# Reading a nanobody interface on a RovC-like domain

The starting design is a 124-residue nanobody that sits against a largely helical surface of a bacterial protein, the T6SS transcription factor RovC-like DNA binding domain-containing protein. Its CDR3 covers a hydrophobic patch, while CDR1 meets acidic residues and CDR2 meets basic ones.

Target sequence: MSLSGAPSKDTSLVSPSNSLPIKDVAPSEPHVTEYDREHITIYLRLLDAAEDKASWEEAAQIVLGIDPAREPERARRAHETHLARARWLSAKGYRDLLREG

Starting nanobody: QWQLVESGGGLVQAGGSLRLSCTASGRTISTYVMGWYRQTAGNEREWVAYIYTGGDTDYADSVKGRFTISRDNAKNTVYLQMNSLKPEDTAVYYCAAARFPDEIAWGNPDYISWGQGTPVTVSS

Predicted starting complex, target first:
Amino acid sequence: MSLSGAPSKDTSLVSPSNSLPIKDVAPSEPHVTEYDREHITIYLRLLDAAEDKASWEEAAQIVLGIDPAREPERARRAHETHLARARWLSAKGYRDLLREG
Amino acid sequence: QWQLVESGGGLVQAGGSLRLSCTASGRTISTYVMGWYRQTAGNEREWVAYIYTGGDTDYADSVKGRFTISRDNAKNTVYLQMNSLKPEDTAVYYCAAARFPDEIAWGNPDYISWGQGTPVTVSS
Repeated sequence: MSLSGAPSKDTSLVSPSNSLPIKDVAPSEPHVTEYDREHITIYLRLLDAAEDKASWEEAAQIVLGIDPAREPERARRAHETHLARARWLSAKGYRDLLREG
Repeated sequence: QWQLVESGGGLVQAGGSLRLSCTASGRTISTYVMGWYRQTAGNEREWVAYIYTGGDTDYADSVKGRFTISRDNAKNTVYLQMNSLKPEDTAVYYCAAARFPDEIAWGNPDYISWGQGTPVTVSS
């Protein structure tokens, strides 16, 4: 389903996100970034994990691929910033300049 | 187990009002962006409104000022109050649930859960 009646784009929307590198810190820009668009699947999985009450350790390892036993500070920071970014995206942390709110 | 069930559609005269409901089961709506889309025969689904997890709302230009989206987390239900209805509002209305609004997900329907739809007919 698409905004303004346009259909969703074909196969190019299939993200290779499980092979894309993740940053240790998610974006904090006030607009949706290219990184955000490339990592939508990561954000979705983090939100699902949080709703299922997974620990940050479980989410970091399973979703982000960072071993919290080997790299606890990196794993925690990556999990915290990416989950916060996903929540910001769901809460309307961005606006289309062409749209009235 | 996540299901969305719409109700409240029907036949109404132009200038009239209807209130659509969408009740969810399997998951709570509070952590989802909830929305309404509509579709006429032979056309793509058209976005109507979103209500975000933070409580903010957005509307398509064609319905601003006439339609209001709201939710009741205790009833796990989203509403679309449709006032000042016009014949061009005639469509099947679909409830939608997503983690993100359509603009972020590039309009990808795989990120959206849908109800079965409730038909609305506005007669002149």

All structures and binding effects described here come from computation, and none has been measured in a laboratory. Each step is compared with the baseline, the best design up to that point. Residues are numbered sequentially along each chain, not by an antibody scheme, and belong to the nanobody unless identified as the target's.

## 1. What does V33T do in CDR1?

V33 rests against target S90. Threonine here is predicted to be strongly deleterious, and the variant cannot be placed reliably on the target. Since the two side chains are similar in shape, the added polarity is the likely problem.

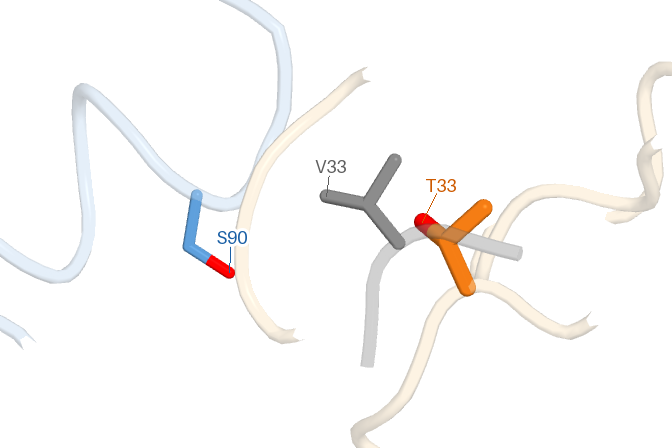
V33T beside target S90, with the old side chain gray, the new one orange and target residues blue. Each close-up shows one of several predicted models, with close polar atoms joined by dashes; the text follows the consensus of the predictions, so the two can differ.

## 2. How does G54Y fare in CDR2?

G54 only grazes target A91. The substitution is computed to be unfavorable. No dependable binding arrangement emerges, perhaps because this part of the loop needs glycine's small size or flexibility.

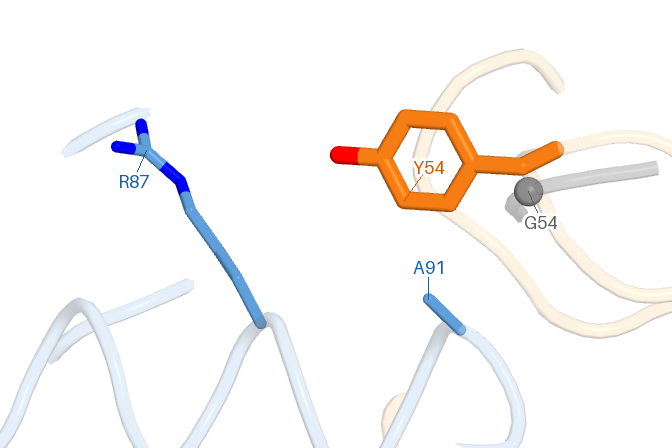
G54Y overlaid on the baseline pose, near target R87 and A91.

## 3. What about G54N?

The same glycine, at the edge of target A91, becomes asparagine. This too is predicted to be damaging. N54 leans on target A91, and Y52 and D58 gain polar contacts with target R95, but T53 loses its backbone-to-backbone hydrogen bond with target S90. A side chain at 54 may disturb its neighbor's fit.

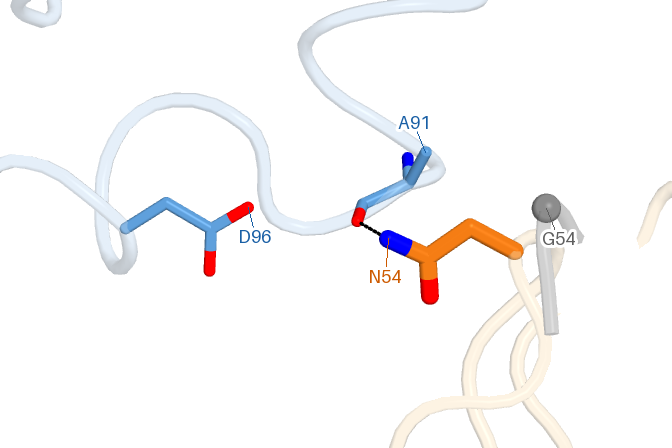
G54N with target A91 and D96.

## 4. What happens with E103F in CDR3?

E103 lies against target Y94 and hydrogen-bonds to it. Phenylalanine is predicted to be beneficial, and E103F enters the baseline.

The nanobody repositions, leaving F103 without a consistent partner. R27 loses its salt bridge to target D48, and I104 leaves target I40 and L89. These contacts do not explain the gain.

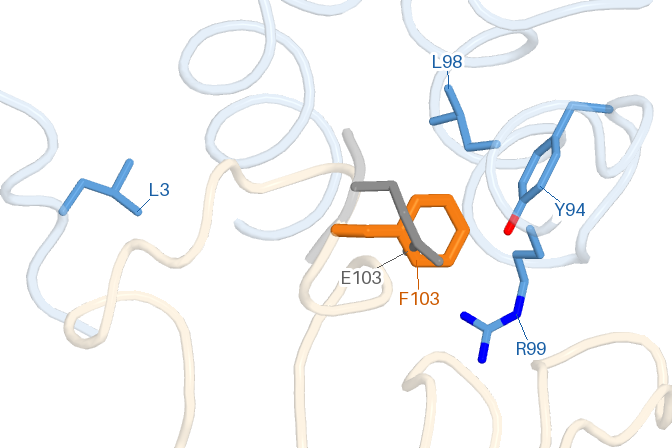
E103F with target L3, Y94, L98 and R99.

## 5. How does CDR2 respond to T53L?

T53 touches target S90 and hydrogen-bonds to the backbone of target S90 and A91. Leucine is computed to be highly unfavorable, with no reliable complex. It is bulkier and has no hydroxyl, so it probably cannot reproduce this close polar fit.

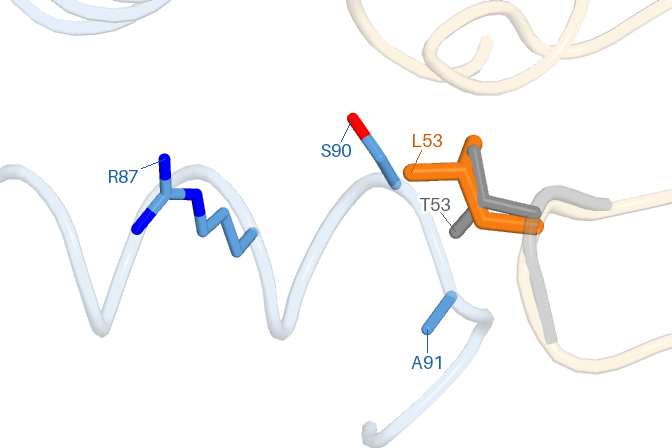
T53L overlaid on the baseline pose, near target R87, S90 and A91.

## 6. What do G54I and D110T do together?

G54 brushes target A91, while D110 in CDR3 has no regular partner on the target. The pair is predicted to be severely damaging, and its placement is uncertain. Earlier results make position 54 a suspect, but neither substitution is tested alone.

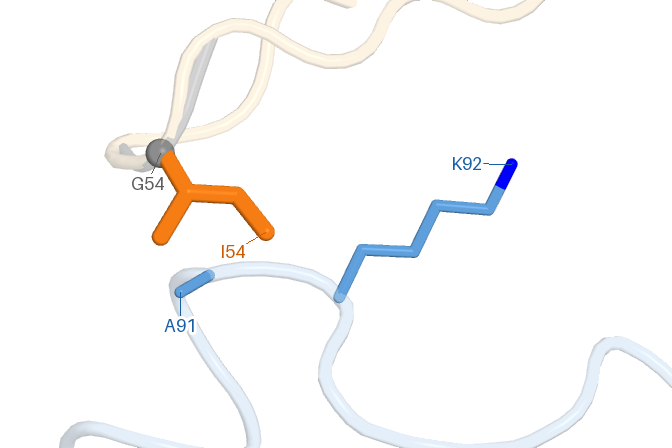
G54I overlaid on the baseline pose, near target A91 and K92.

## 7. What is the effect of F100M?

F100 in CDR3 nestles among target I40, Y43, L44, L47, A86, L89 and S90. Methionine is predicted to be deleterious. It stays in this pocket between helices but no longer reaches target L47 or S90, suggesting that a broad ring fills the space better than a flexible chain.

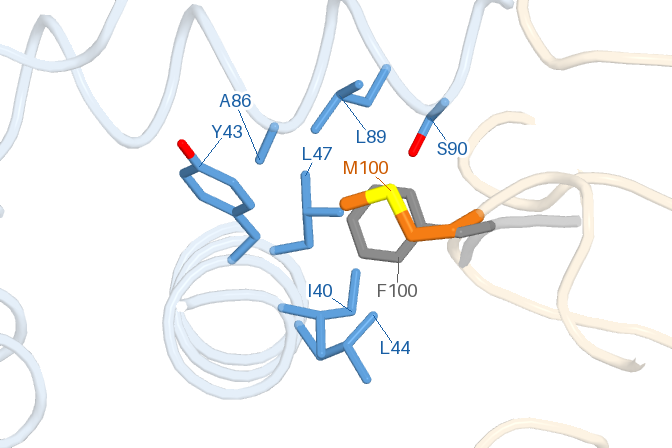
F100M among target I40, Y43, L44, L47, A86, L89 and S90.

## 8. What follows the charge reversal D58K?

D58 in CDR2 forms a salt bridge with target K92. Reversing its charge is computed to be strongly unfavorable.

K58 finds no lasting partner, and the nanobody moves. R27 regains target D48, but V33 leaves target S90, and Y52 trades target A91 and K92 for Y94. Lysine is probably repelled by this basic stretch.

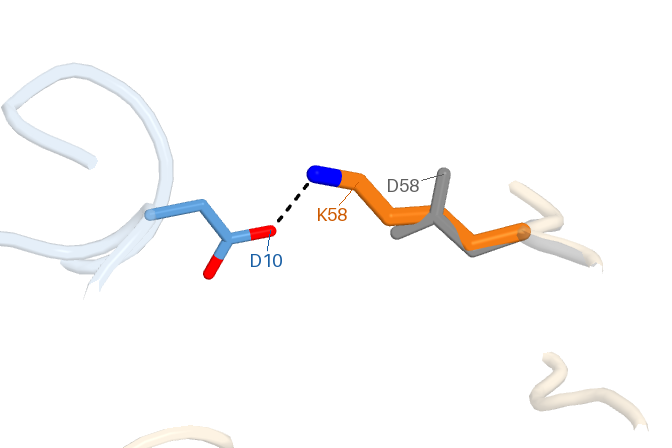
D58K near target D10, with the baseline nanobody overlaid on the new pose.

## 9. How does Y52S change the fit?

Y52 in CDR2 lies across target A91 and K92. Serine is predicted to be advantageous, so Y52S joins E103F in the baseline.

S52 still touches target A91 and now hydrogen-bonds to its backbone. As the nanobody resettles, Y50 bonds to the backbone of target G93, and F100 exchanges target A86 for L97. The smaller side chain plausibly lets CDR2 approach the target's main chain.

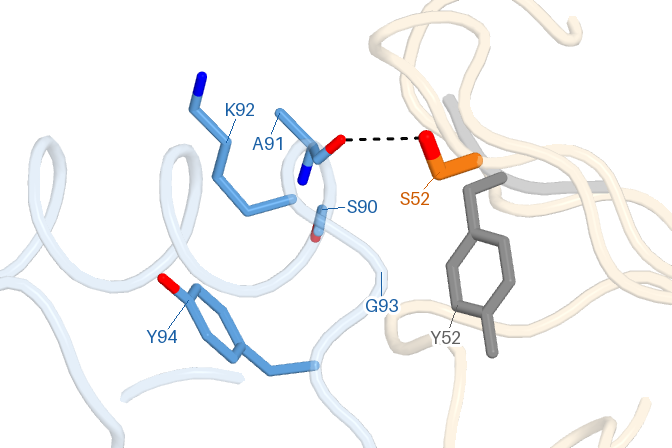
Y52S with target S90, A91, K92, G93 and Y94.

## 10. What comes of pairing D102F with A105V?

In CDR3, D102 touches target R95, L97 and L98 and hydrogen-bonds to the backbone of those leucines. A105 has no persistent contact. The pair is computed to be favorable, and both substitutions are carried forward.

In an adjusted orientation, F102 meets target L3, I40, Y94 and L97, while V105 and Y50 settle against target Y94. R27 switches its salt bridge from target D52 to E51. Burying more hydrophobic surface is a likely benefit, though neither substitution can be credited alone.

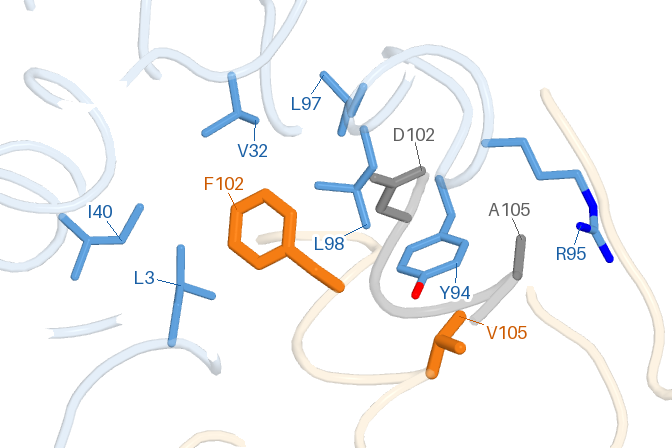
D102F and A105V with target L3, V32, I40, Y94, R95, L97 and L98.

## 11. What does Y32L change?

Y32 in CDR1 contacts target E51 and donates a hydrogen bond to it. Leucine is predicted to be neutral, and the baseline stays. L32 makes no sustained contact, so the tyrosine's bond appears dispensable, perhaps because R27 and R99 also engage that glutamate.

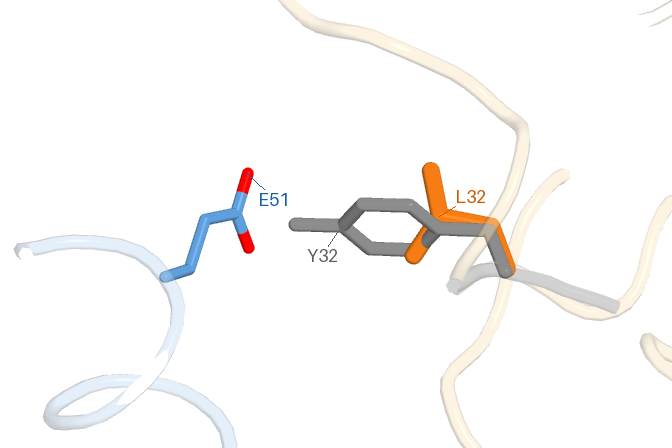
Y32L beside target E51.

## 12. How do Y50W and R99I fare as a pair?

Y50 in CDR2 lies along target G93 and Y94, bonding to the latter's backbone. R99 in CDR3 touches target L44 and L47, forms salt bridges with target D48 and E51, and bonds through its backbone to target S90.

The combination is predicted to be highly deleterious and yields no trustworthy placement. Losing the salt bridges could account for this, but the larger ring at 50 may contribute.

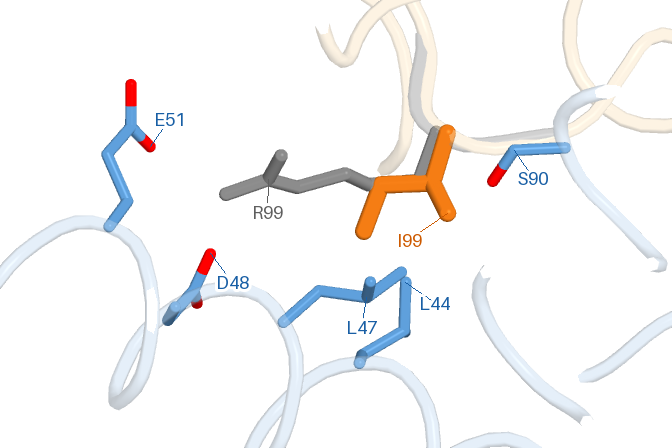
R99I overlaid on the baseline pose, near target L44, L47, D48, E51 and S90.

## 13. What happens when R27S accompanies F103P?

R27 in CDR1 forms a salt bridge with target E51, and F103 now rests on target L44. Together the substitutions are computed to be very unfavorable.

S27 and T31 hydrogen-bond to target E51, but Y32 lets go of it and P103 has no stable contact. The lost charge, the lost ring or proline's constraint on the loop could each be responsible.

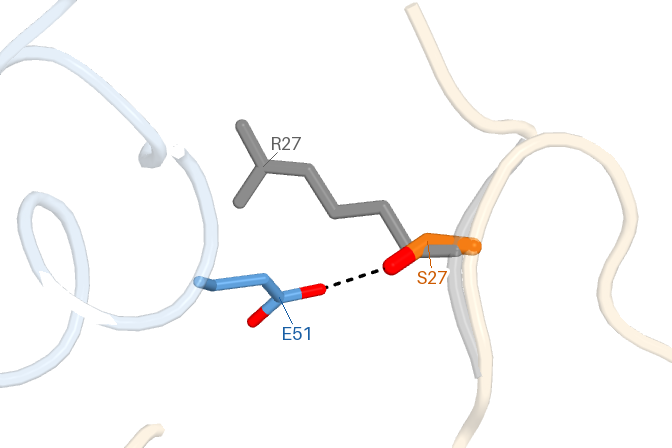
R27S beside target E51, with the baseline nanobody overlaid on the new pose.

## 14. What is the effect of Y50A?

Y50 covers target G93 and Y94 and bonds to the backbone there. Trimming it to alanine is predicted to be tolerated, with no gain to change the baseline. A50 falls out of contact, while D58 swaps its salt bridge with target R95 for contacts with target Y94, which may compensate.

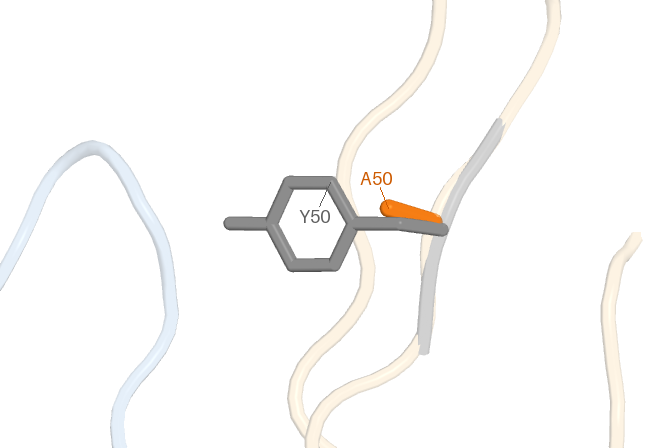
Y50A with the baseline nanobody overlaid on the new pose and no target residue close enough to draw.

## 15. What does T31N do?

T31 in CDR1 makes only glancing contact with target E51. Asparagine is computed to make little difference and is not kept. N31 touches and hydrogen-bonds to that glutamate, but the new bond may merely repay the cost of displacing water.

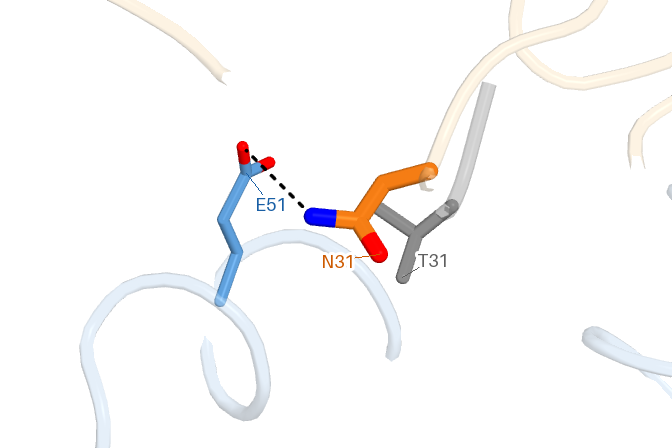
T31N beside target E51.

## 16. How does the interface respond to R99M?

R99 runs past target L44 and L47 to pair with target D48 and E51. Methionine is predicted to be severely damaging, leaving no well-defined complex. A long nonpolar chain apparently cannot stand in for arginine beside these acids.

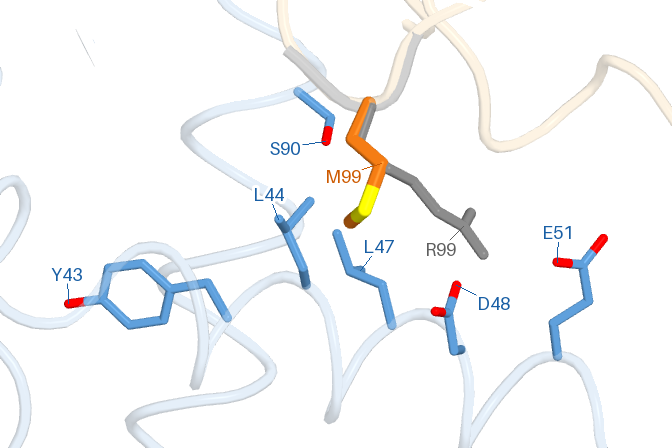
R99M overlaid on the baseline pose, near target Y43, L44, L47, D48, E51 and S90.

## 17. What do Y32H and F103W do together?

Y32 hydrogen-bonds to target E51, and F103 touches target L44. The pair is predicted to be neutral, so the baseline holds.

H32 only skims target E51, while W103 contacts target I40 and L44 and bonds to the backbone of target L13. R27 loses its salt bridge, and F100 loses target L44 and A86. The gains and losses may cancel.

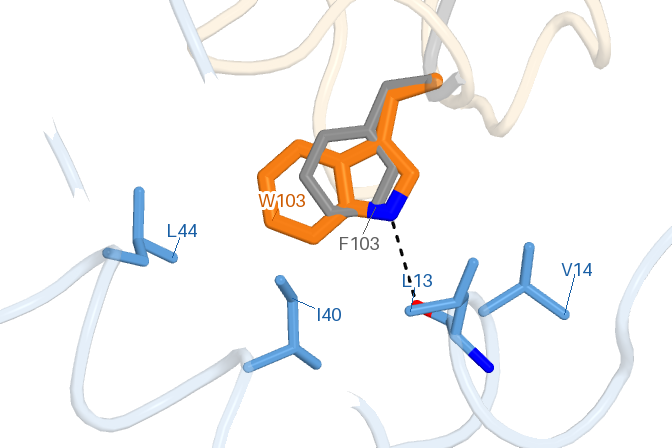
F103W with target L13, V14, I40 and L44, the baseline nanobody overlaid on the new pose.

## 18. What about R99Y?

R99, the partner of target L44, L47, D48 and E51, now becomes tyrosine. The change is computed to be unfavorable, though less so than methionine.

Y99 touches the same residues, keeps the backbone bond to target S90 and hydrogen-bonds to target D48. Its hydroxyl probably recovers part of what the salt bridges supply.

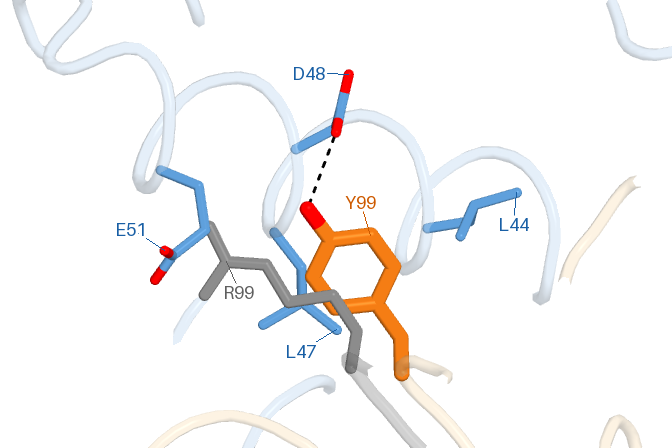
R99Y with target L44, L47, D48 and E51.

## 19. How does CDR3 respond to P101A with W106S?

P101 lies against target Y94 and L97. W106 touches target S4, Y94 and L98 and hydrogen-bonds to that tyrosine. The double substitution is predicted to be neutral and is not adopted.

The nanobody shifts, with A101 against target G93 and Y94 and S106 disengaged. Why losing the tryptophan's contacts costs so little is unclear.

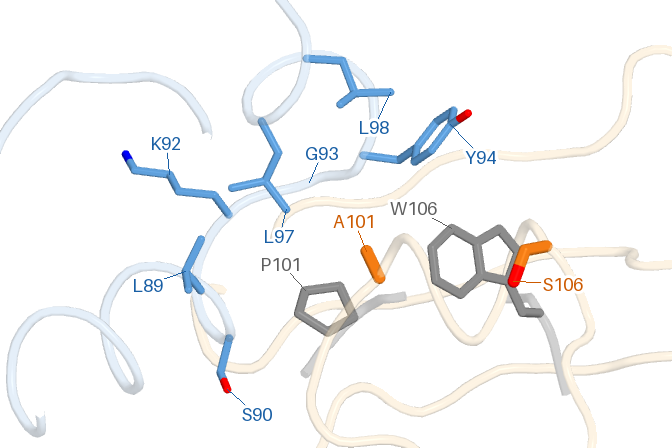
P101A and W106S with target L89, S90, K92, G93, Y94, L97 and L98.

## What this target wants from a binder

The best design overall is the baseline from step 10, carrying Y52S, D102F, E103F and A105V. It is predicted to be far more favorable than the start, and its interface is modelled with confidence.

Final nanobody: QWQLVESGGGLVQAGGSLRLSCTASGRTISTYVMGWYRQTAGNEREWVAYISTGGDTDYADSVKGRFTISRDNAKNTVYLQMNSLKPEDTAVYYCAAARFPFFIVWGNPDYISWGQGTPVTVSS

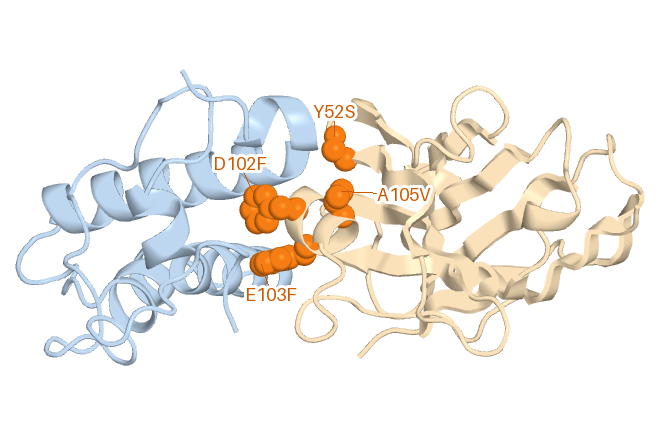
The final complex, with the target pale blue, the nanobody pale orange and side chains that differ from the start as orange spheres.

In CDR3, the predictions favor arginine at 99, spanning target leucines and acids, and phenylalanine at 100 in the pocket between helices. They also favor an aromatic residue at 103, and the hydrophobic pair F102 and V105 around target Y94.

Along target S90 to R95, they favor a close fit from compact residues: nonpolar valine at 33, hydrogen-bonding serine and threonine at 52 and 53, glycine at 54 and an acid at 58. Positions 31, 32 and 50 each accept at least one alternative, as do 101 and 106 together.

The changes to avoid, as computed, are added bulk at 53 or 54, polarity at 33, positive charge at 58, loss of the charge at 99 or the ring at 100, and R27S combined with F103P.